# Tuning a minibinder against a Sphingomonas antitoxin

The target is an MbcA/ParS/Xre antitoxin family protein from Sphingomonas, or possibly one domain of it. Its binding site combines helices and loops, including the C-terminal tail.

Target sequence: MKNTKHDAANVLSMVQPRFGSAERARIWYEEELIPGFDKRTARQMIHEGRGAEVLDYLAAIDSGIYA

Starting 87-residue minibinder: SSNSEKIIKELQKELREKVAKELEKVLKAIQKIIKEAEEEIKKEGGKNKKEIEKEAKRKIERNLGYVQYNVLSLIAQFEQKVKKALQ

In silico complex, binder last:
């Protein structure tokens, strides 16, 4: 379970600059269901061992390319 | 104050324009996904229609996630700028 804490820190550090605050980043991380991830939040994905998928997803967003 | 009102009006315009741009991008991406799925179905004579449609739906949902994230982040940035303007 060390990987879930490491993945959580990585995800939060990636989203915090976009949201401008740790509070808004944590709300997204814990509460927003991600379309395309079977009604899961980023936190749920990480705790199910799917943290790599969340990190890939965020990298795709940061590339600025839809599709 | 009058100065704060002008700044907030400019911030609202900026947010509106940025959100509209993100929506235009996602609509173009969705149109492309639909067009490619239709072409693939034609190419295979309808043999894998259901699986092709399922994959297109998955791609559309992924792009909806991208626009959700980007719009939420634009709103958060707008809130920060408004708070600063009201100091």
């Amino acid at each position: 379970m060390k990987n879930t804490k490491h993945d959580a820190a990585n995800v939060l550090s990636m989203v915090q600059p976009r949201f401008g605050s740790a509070e808004r980043a944590r709300i997204w991380y814990e509460e927003e269901l991600i379309p395309g991830f079977d009604k899961r939040t980023a936190r749920q994905m990480i705790h199910e061992g799917r943290g790599a998928e969340v990190l890939d997803y965020l990298a795709a967003i940061d590339s600025g390319i839809y599709a | 104050s009058s100065n704060s009102e002008k700044i907030i009006k400019e911030l609202q315009k900026e947010l509106r324009e940025k959100v509209a741009k993100e929506l235009e991008k996602v609509l173009k991406a969705i149109q492309k996904i639909i067009k490619e799925a239709e072409e693939e179905i034609k190419k295979e004579g309808g043999k894998n229609k259901k699986e092709i449609e399922k994959e297109a739906k998955r791609k559309i949902e992924r792009n909806l996630g991208y626009v959700q994230y980007n719009v939420l982040s634009l709103i958060a940035q707008f809130e920060q700028k408004v708070k600063k303007a009201l100091q």

All structures and outcomes here are computed, not measured. Each variant is built on and compared with the reference, the best design so far.

## 1. Ala76 to Gly

I'm considering ordering the Ala76 to Gly variant. Does it bind better or worse than the starting design?

Prediction: Neither; it should be about the same. Ala76 rests against target Phe19 and Arg24, which glycine hardly reaches, so its methyl group seems dispensable. The swap is not kept.

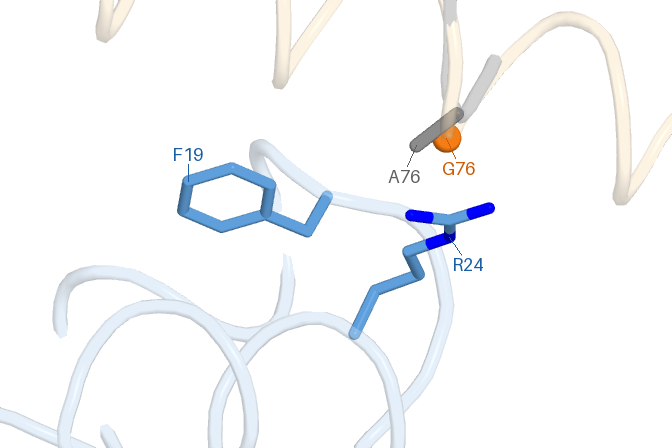
Ala76 to Gly, with the old side chain gray, the new residue orange, and target Phe19 and Arg24 blue. Each close-up shows one of several predicted models, with close polar atoms joined by dashes; some don't hold up in repeat predictions, and the text doesn't count them.

## 2. Tyr66 to Lys

Does swapping binder Tyr66 to Lys cost affinity?

Prediction: Yes, modelled affinity is lost. The ring nestles among target Tyr57, Ala60, Ile61 and Tyr66. Lysine keeps only Ile61 and adds a hydrogen bond to the target's Ile65 backbone, apparently a poor trade for broad hydrophobic packing.

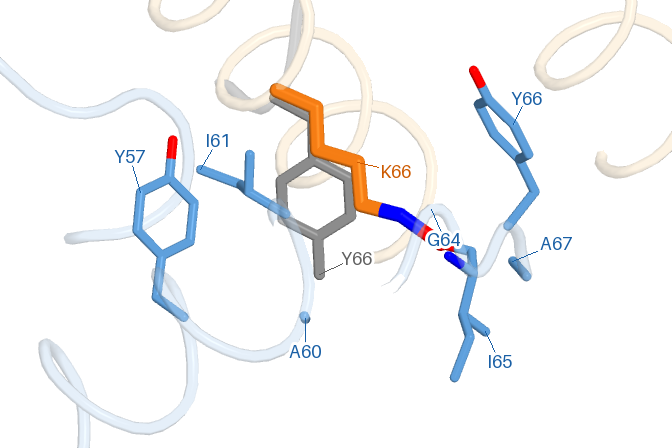
Binder Tyr66 to Lys, with target Tyr57, Ala60, Ile61, Ile65 and Tyr66.

## 3. Glu22 to Asp, Lys25 to Tyr, Glu61 to Lys, Glu79 to Gln

Might this variant bind more poorly?

Prediction: Yes, far poorer binding is expected, and no reliable complex emerges. In the reference, Glu22 hydrogen-bonds to target Tyr66, Lys25 lies against that ring, and Glu79 forms a salt bridge with target Arg24. Disturbing any of these could contribute.

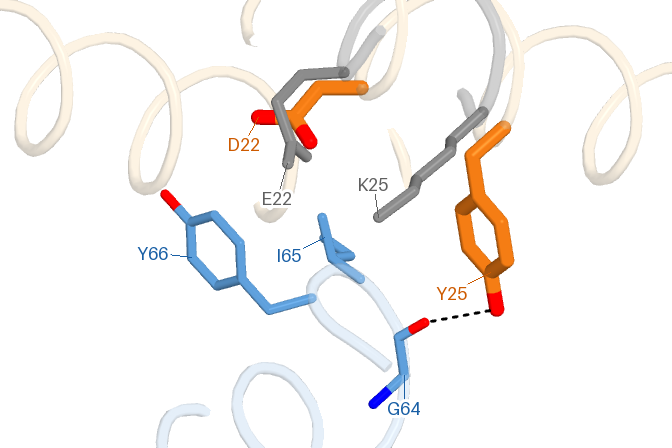
Lys25 to Tyr and Glu22 to Asp, near target Gly64, Ile65 and Tyr66.

## 4. Glu61 to Trp, Asn63 to Leu, Tyr66 to His, Tyr69 to Arg

Is this variant an improvement over the reference?

Prediction: No, it is a large computed step backward, with its placement on the target uncertain. Binder Tyr69 had filled a pocket of target Val15, Arg18, Phe19, Trp28, Leu58 and Ile61. Arginine probably suits that mostly nonpolar space badly, though the other swaps may share the blame.

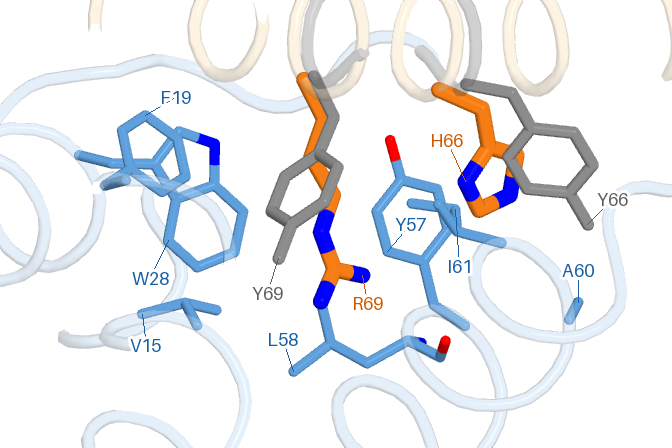
Tyr69 to Arg and Tyr66 to His, laid onto the reference pose near target Phe19, Trp28, Tyr57 and Ile61.

## 5. Glu79 to Lys

Which binds more tightly, the Glu79 to Lys variant or the reference?

Prediction: The reference, by a wide predicted margin; the variant cannot be placed reliably. Reversing this charge removes the salt bridge to target Arg24 and likely turns attraction into repulsion.

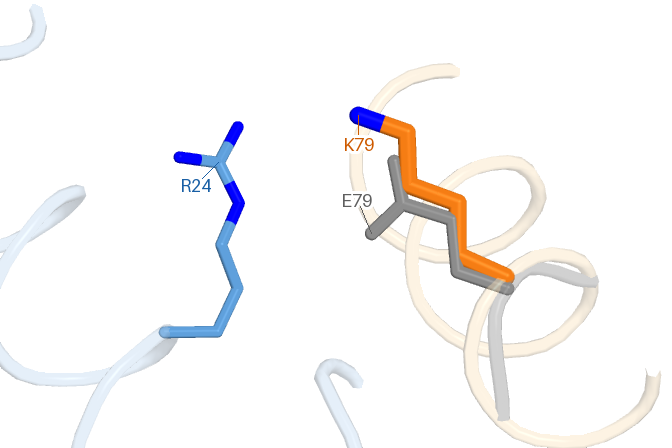
Glu79 to Lys, with target Arg24.

## 6. Gln68 to Glu

If I order the Gln68 to Glu variant, should I expect better or worse binding?

Prediction: Worse; computed binding drops. Gln68 hydrogen-bonds to target Glu32 and the Leu33 backbone, and touches Pro35. Glutamate loses these contacts. Although similar in shape, it lacks the amide hydrogen donor and brings a negative charge close to Glu32.

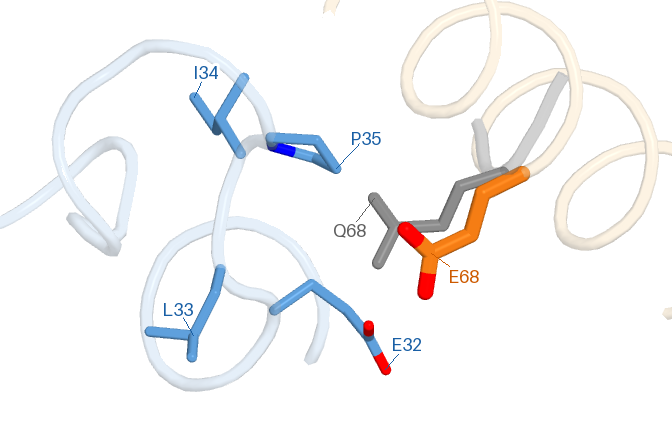
Gln68 to Glu, beside target Glu32, Leu33 and Pro35.

## 7. Glu61 to Leu

Does the Glu61 to Leu variant lose affinity?

Prediction: No, it gains predicted affinity and becomes the reference. Both side chains only graze target Pro35 and Gly36. Nearby, however, binder Leu64 now meets Pro35, and binder Arg62 hydrogen-bonds to the target's Ala67 backbone, so the benefit may be indirect.

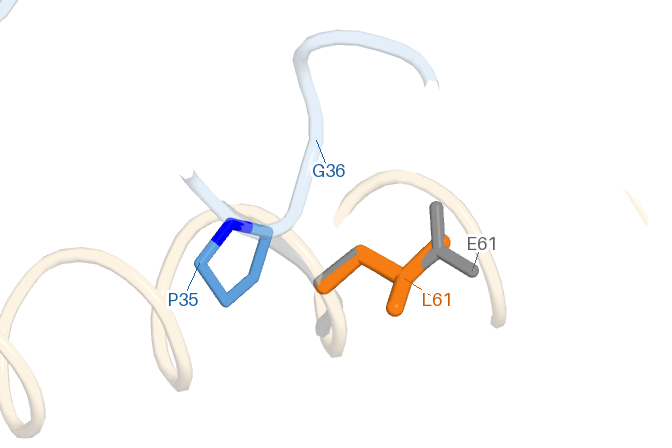
Glu61 to Leu, near target Pro35 and Gly36.

## 8. Val67 to Phe, Tyr69 to Phe, Ser73 to Ala

Might these swaps weaken binding?

Prediction: No; this variant should bind better, and all three swaps carry forward. Phe67 offers target Tyr66 a larger surface than valine did. Phe69 occupies much the same pocket without a hydroxyl, while Ala73 stays against target Arg18 but gives up serine's hydrogen bond. Burying fewer polar groups may help, but no swap can be credited alone.

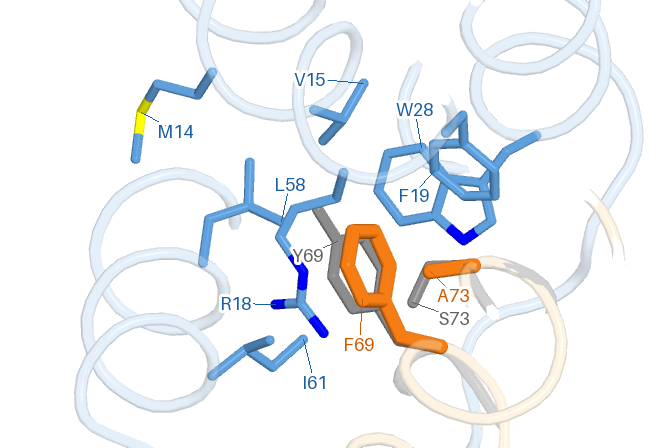
Tyr69 to Phe and Ser73 to Ala, with target Val15, Arg18, Phe19 and Trp28.

## 9. Ser4 to Ala, Lys21 to Glu, Ala29 to Gly, Ala76 to Gly

Does this variant improve on the reference?

Prediction: Yes, a modelled improvement, making it the new reference. Positions 4 and 21 have no lasting target contact, and both glycines give up packing. Elsewhere, binder Ile33 reaches target Ala67, Arg62 meets target Tyr57, and Gln77 hydrogen-bonds to the target's Pro17 backbone. Smaller residues may let the helices settle differently, although Gly76 alone made little difference earlier.

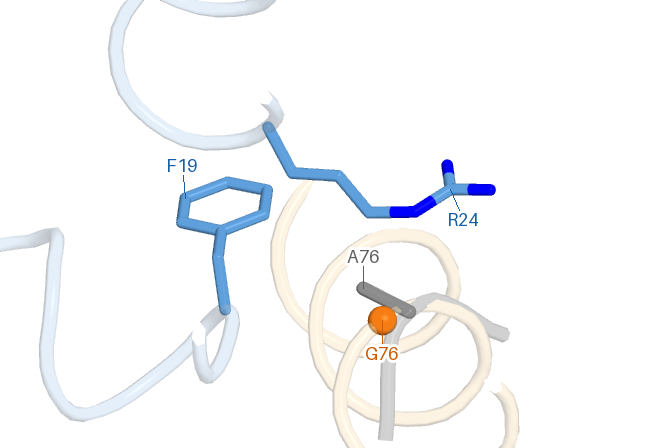
Ala76 to Gly, facing target Phe19 and Arg24.

## 10. Glu22 to Leu, Val26 to Trp, Gly65 to Val

Compare this variant with the reference: which binds more tightly?

Prediction: The reference is expected to, by far. The variant has no dependable binding arrangement. Gly65's backbone had hydrogen-bonded to target Tyr57, a close approach that valine might obstruct. The other two swaps alter residues that hold target Tyr66, so the cause is unresolved.

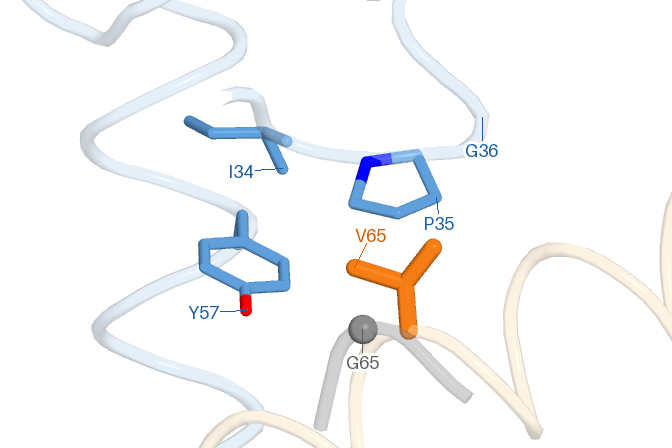
Gly65 to Val, with target Ile34, Pro35, Gly36 and Tyr57.

## 11. Glu22 to Arg, Phe67 to Tyr, Glu79 to Gln

Before I order this variant, does it bind better or worse than the reference?

Prediction: Far worse; modelled binding drops sharply. Target Tyr66 loses its hydrogen bond with Glu22 and its packing against binder positions 25, 26 and 67. Gln79 still hydrogen-bonds to target Arg24, but without the charge pairing. Both losses plausibly matter.

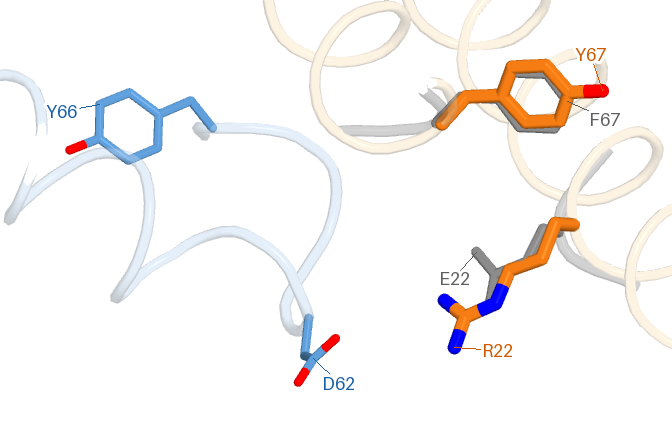
Glu22 to Arg and Phe67 to Tyr, with target Asp62 and Tyr66.

## 12. Asn63 to Ile, Leu72 to Lys, Ala73 to Asp, Gln77 to Ile

Does this variant lose affinity?

Prediction: Yes, a large loss is predicted, even though Lys72 and Asp73 form salt bridges with target Glu32 and Arg18. The isoleucines cannot reproduce the hydrogen bonds from Asn63 and Gln77 to the target backbone, and binder Gln68 loses its backbone bond too. Charged groups are costly to strip of water, which may be why the new bridges fail to compensate.

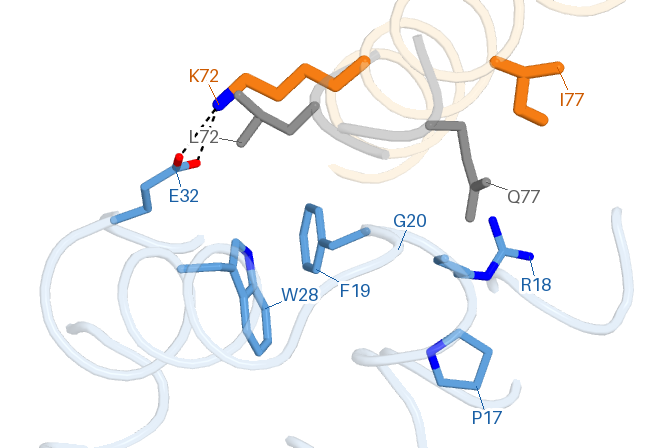
Gln77 to Ile and Leu72 to Lys, with target Pro17, Arg18 and Glu32.

## 13. Leu72 to Tyr

Might the Leu72 to Tyr variant bind more poorly?

Prediction: Yes, much poorer binding is expected. Tyrosine keeps leucine's contact with target Glu32, adds a hydrogen bond to it and reaches target Phe19. These contacts do not explain the drop.

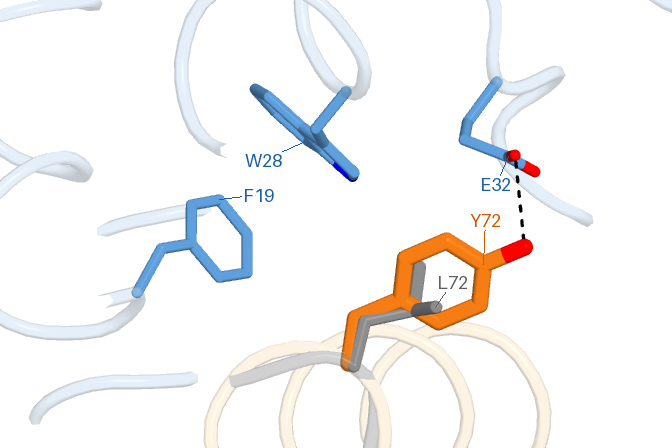
Leu72 to Tyr, beside target Phe19, Trp28 and Glu32.

## 14. Arg62 to Leu, Tyr66 to Ile, Ala73 to Asp, Glu79 to Arg

Is this combination an improvement?

Prediction: No, it is a major step backward in computed binding. Arg79 forfeits the salt bridge to target Arg24, Asp73 only brushes target Arg18, and Ile66 misses target Tyr57 and Ala60. Leu62 touches both of the latter, but binder Gly65 loses its hydrogen bond. Given variant 5, the charge reversal is a likely contributor.

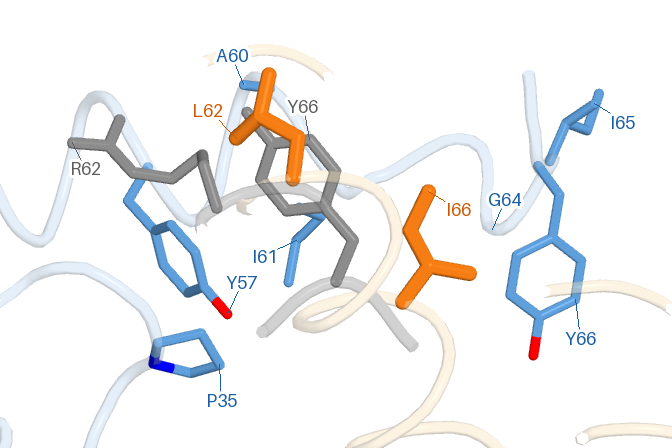
Tyr66 to Ile and Arg62 to Leu, with target Tyr57, Ala60, Ile61 and Tyr66.

## 15. Val26 to Trp, Gln68 to Met, Ile75 to Trp

Between this variant and the reference, which binds more tightly?

Prediction: The reference should. Met68 still touches target Pro35 but lacks glutamine's hydrogen bonds to target Glu32 and Leu33, and neither tryptophan finds a new partner. As in variant 6, losing the amide may be the cost.

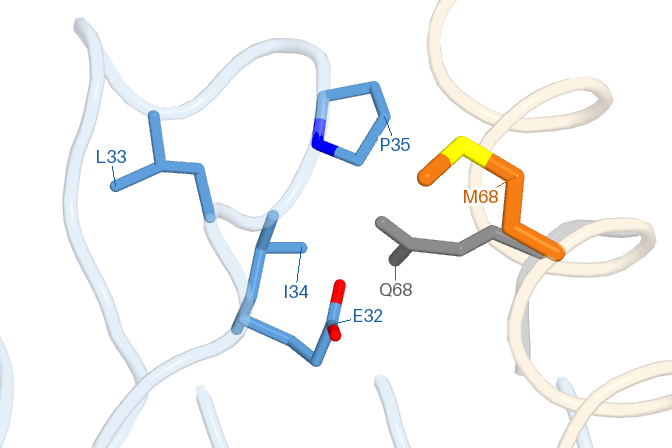
Gln68 to Met, alongside target Glu32, Leu33 and Pro35.

## 16. Phe69 to Tyr, Ile75 to Gln, Gln80 to Glu

Suppose I order this variant. Would it bind better or worse?

Prediction: Worse; predicted binding falls. Tyr69 contacts the same pocket residues as phenylalanine, and Glu80 touches target Ser21 as well as Gly20. Binder Gln77 loses its bond to target Pro17 and its packing against Arg18. Returning a hydroxyl to the greasy pocket is one possible penalty.

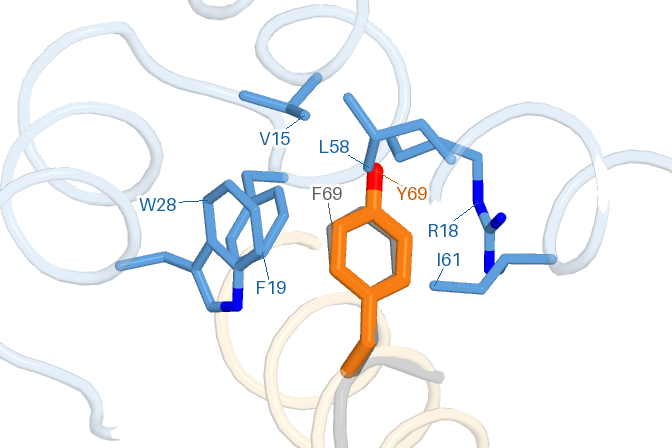
Phe69 to Tyr, among target Val15, Phe19, Trp28, Leu58 and Ile61.

## 17. Glu44 to Lys

Does the Glu44 to Lys variant lose affinity?

Prediction: No, computed affinity is preserved. Neither residue makes sustained contact with the target, which probably explains why this charge reversal is tolerated. The reference stays.

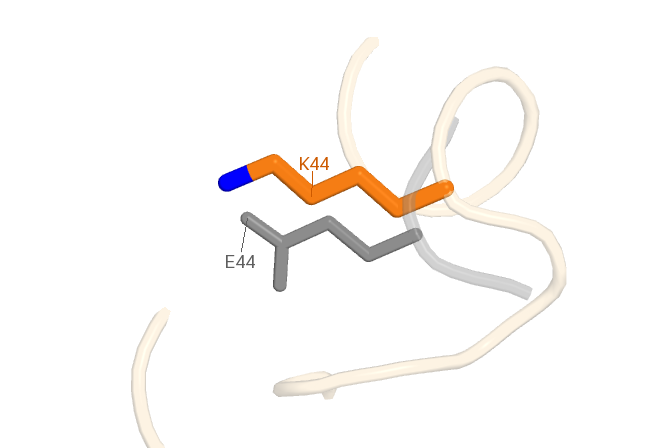
Glu44 to Lys, with no target residue near enough to show.

## 18. Ile75 to Gln

Might the Ile75 to Gln variant bind more weakly?

Prediction: No; binding should be similar, and the swap is not kept. Either side chain only skims target Arg24. Binder Gln77 loses the same contacts as in variant 16, suggesting that the decline there involved Tyr69, Glu80 or both.

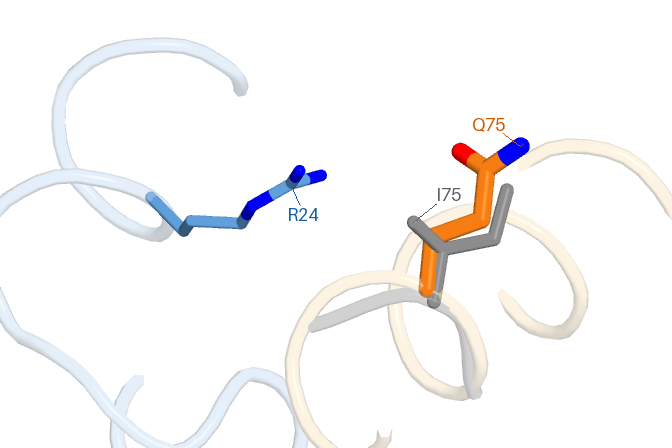
Ile75 to Gln, near target Arg24.

## What does this target want from a binder?

The best design is variant 9, predicted to bind far better than the start, with a confidently modelled interface. It carries Leu61 from variant 7; Phe67, Phe69 and Ala73 from variant 8; and its own Ala4, Glu21, Gly29 and Gly76.

Final sequence: SSNAEKIIKELQKELREKVAEELEKVLKGIQKIIKEAEEEIKKEGGKNKKEIEKEAKRKILRNLGYFQFNVLALIGQFEQKVKKALQ

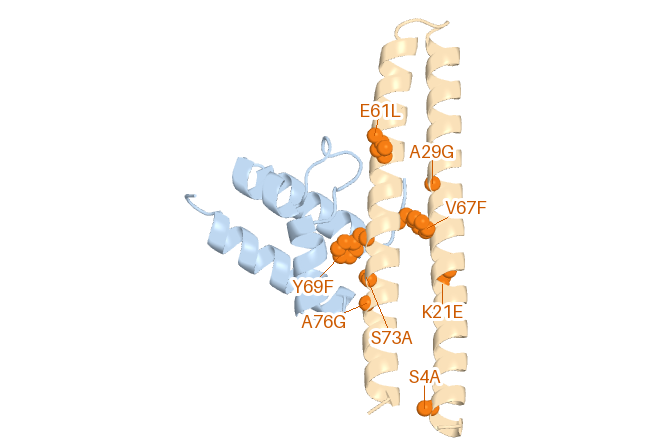
The final complex, with the target pale blue, the binder pale orange and side chains changed from the start as orange spheres.

The predictions favor an aromatic center on the binder's second helix: Tyr66 against target Tyr57, Ala60 and Ile61, and Phe69 in the pocket around target Phe19 and Trp28. The target's own Tyr66 is held from both helices, by binder residues including Glu22, Lys25, Val26 and Phe67.

Around this center, they favor an acidic Glu79 opposite target Arg24, and amides at binder positions 63, 68 and 77 that hydrogen-bond to the target backbone. Leucine suits positions 61 and 72. Small residues appear to suit 65 and 73, although those positions, like 63, 67, 69 and 77, changed only alongside others.

The predictions disfavor lysine at binder position 66, positive charge at 79, negative charge at 68 and tyrosine at 72. An added hydrogen bond or salt bridge is not enough by itself to improve predicted binding.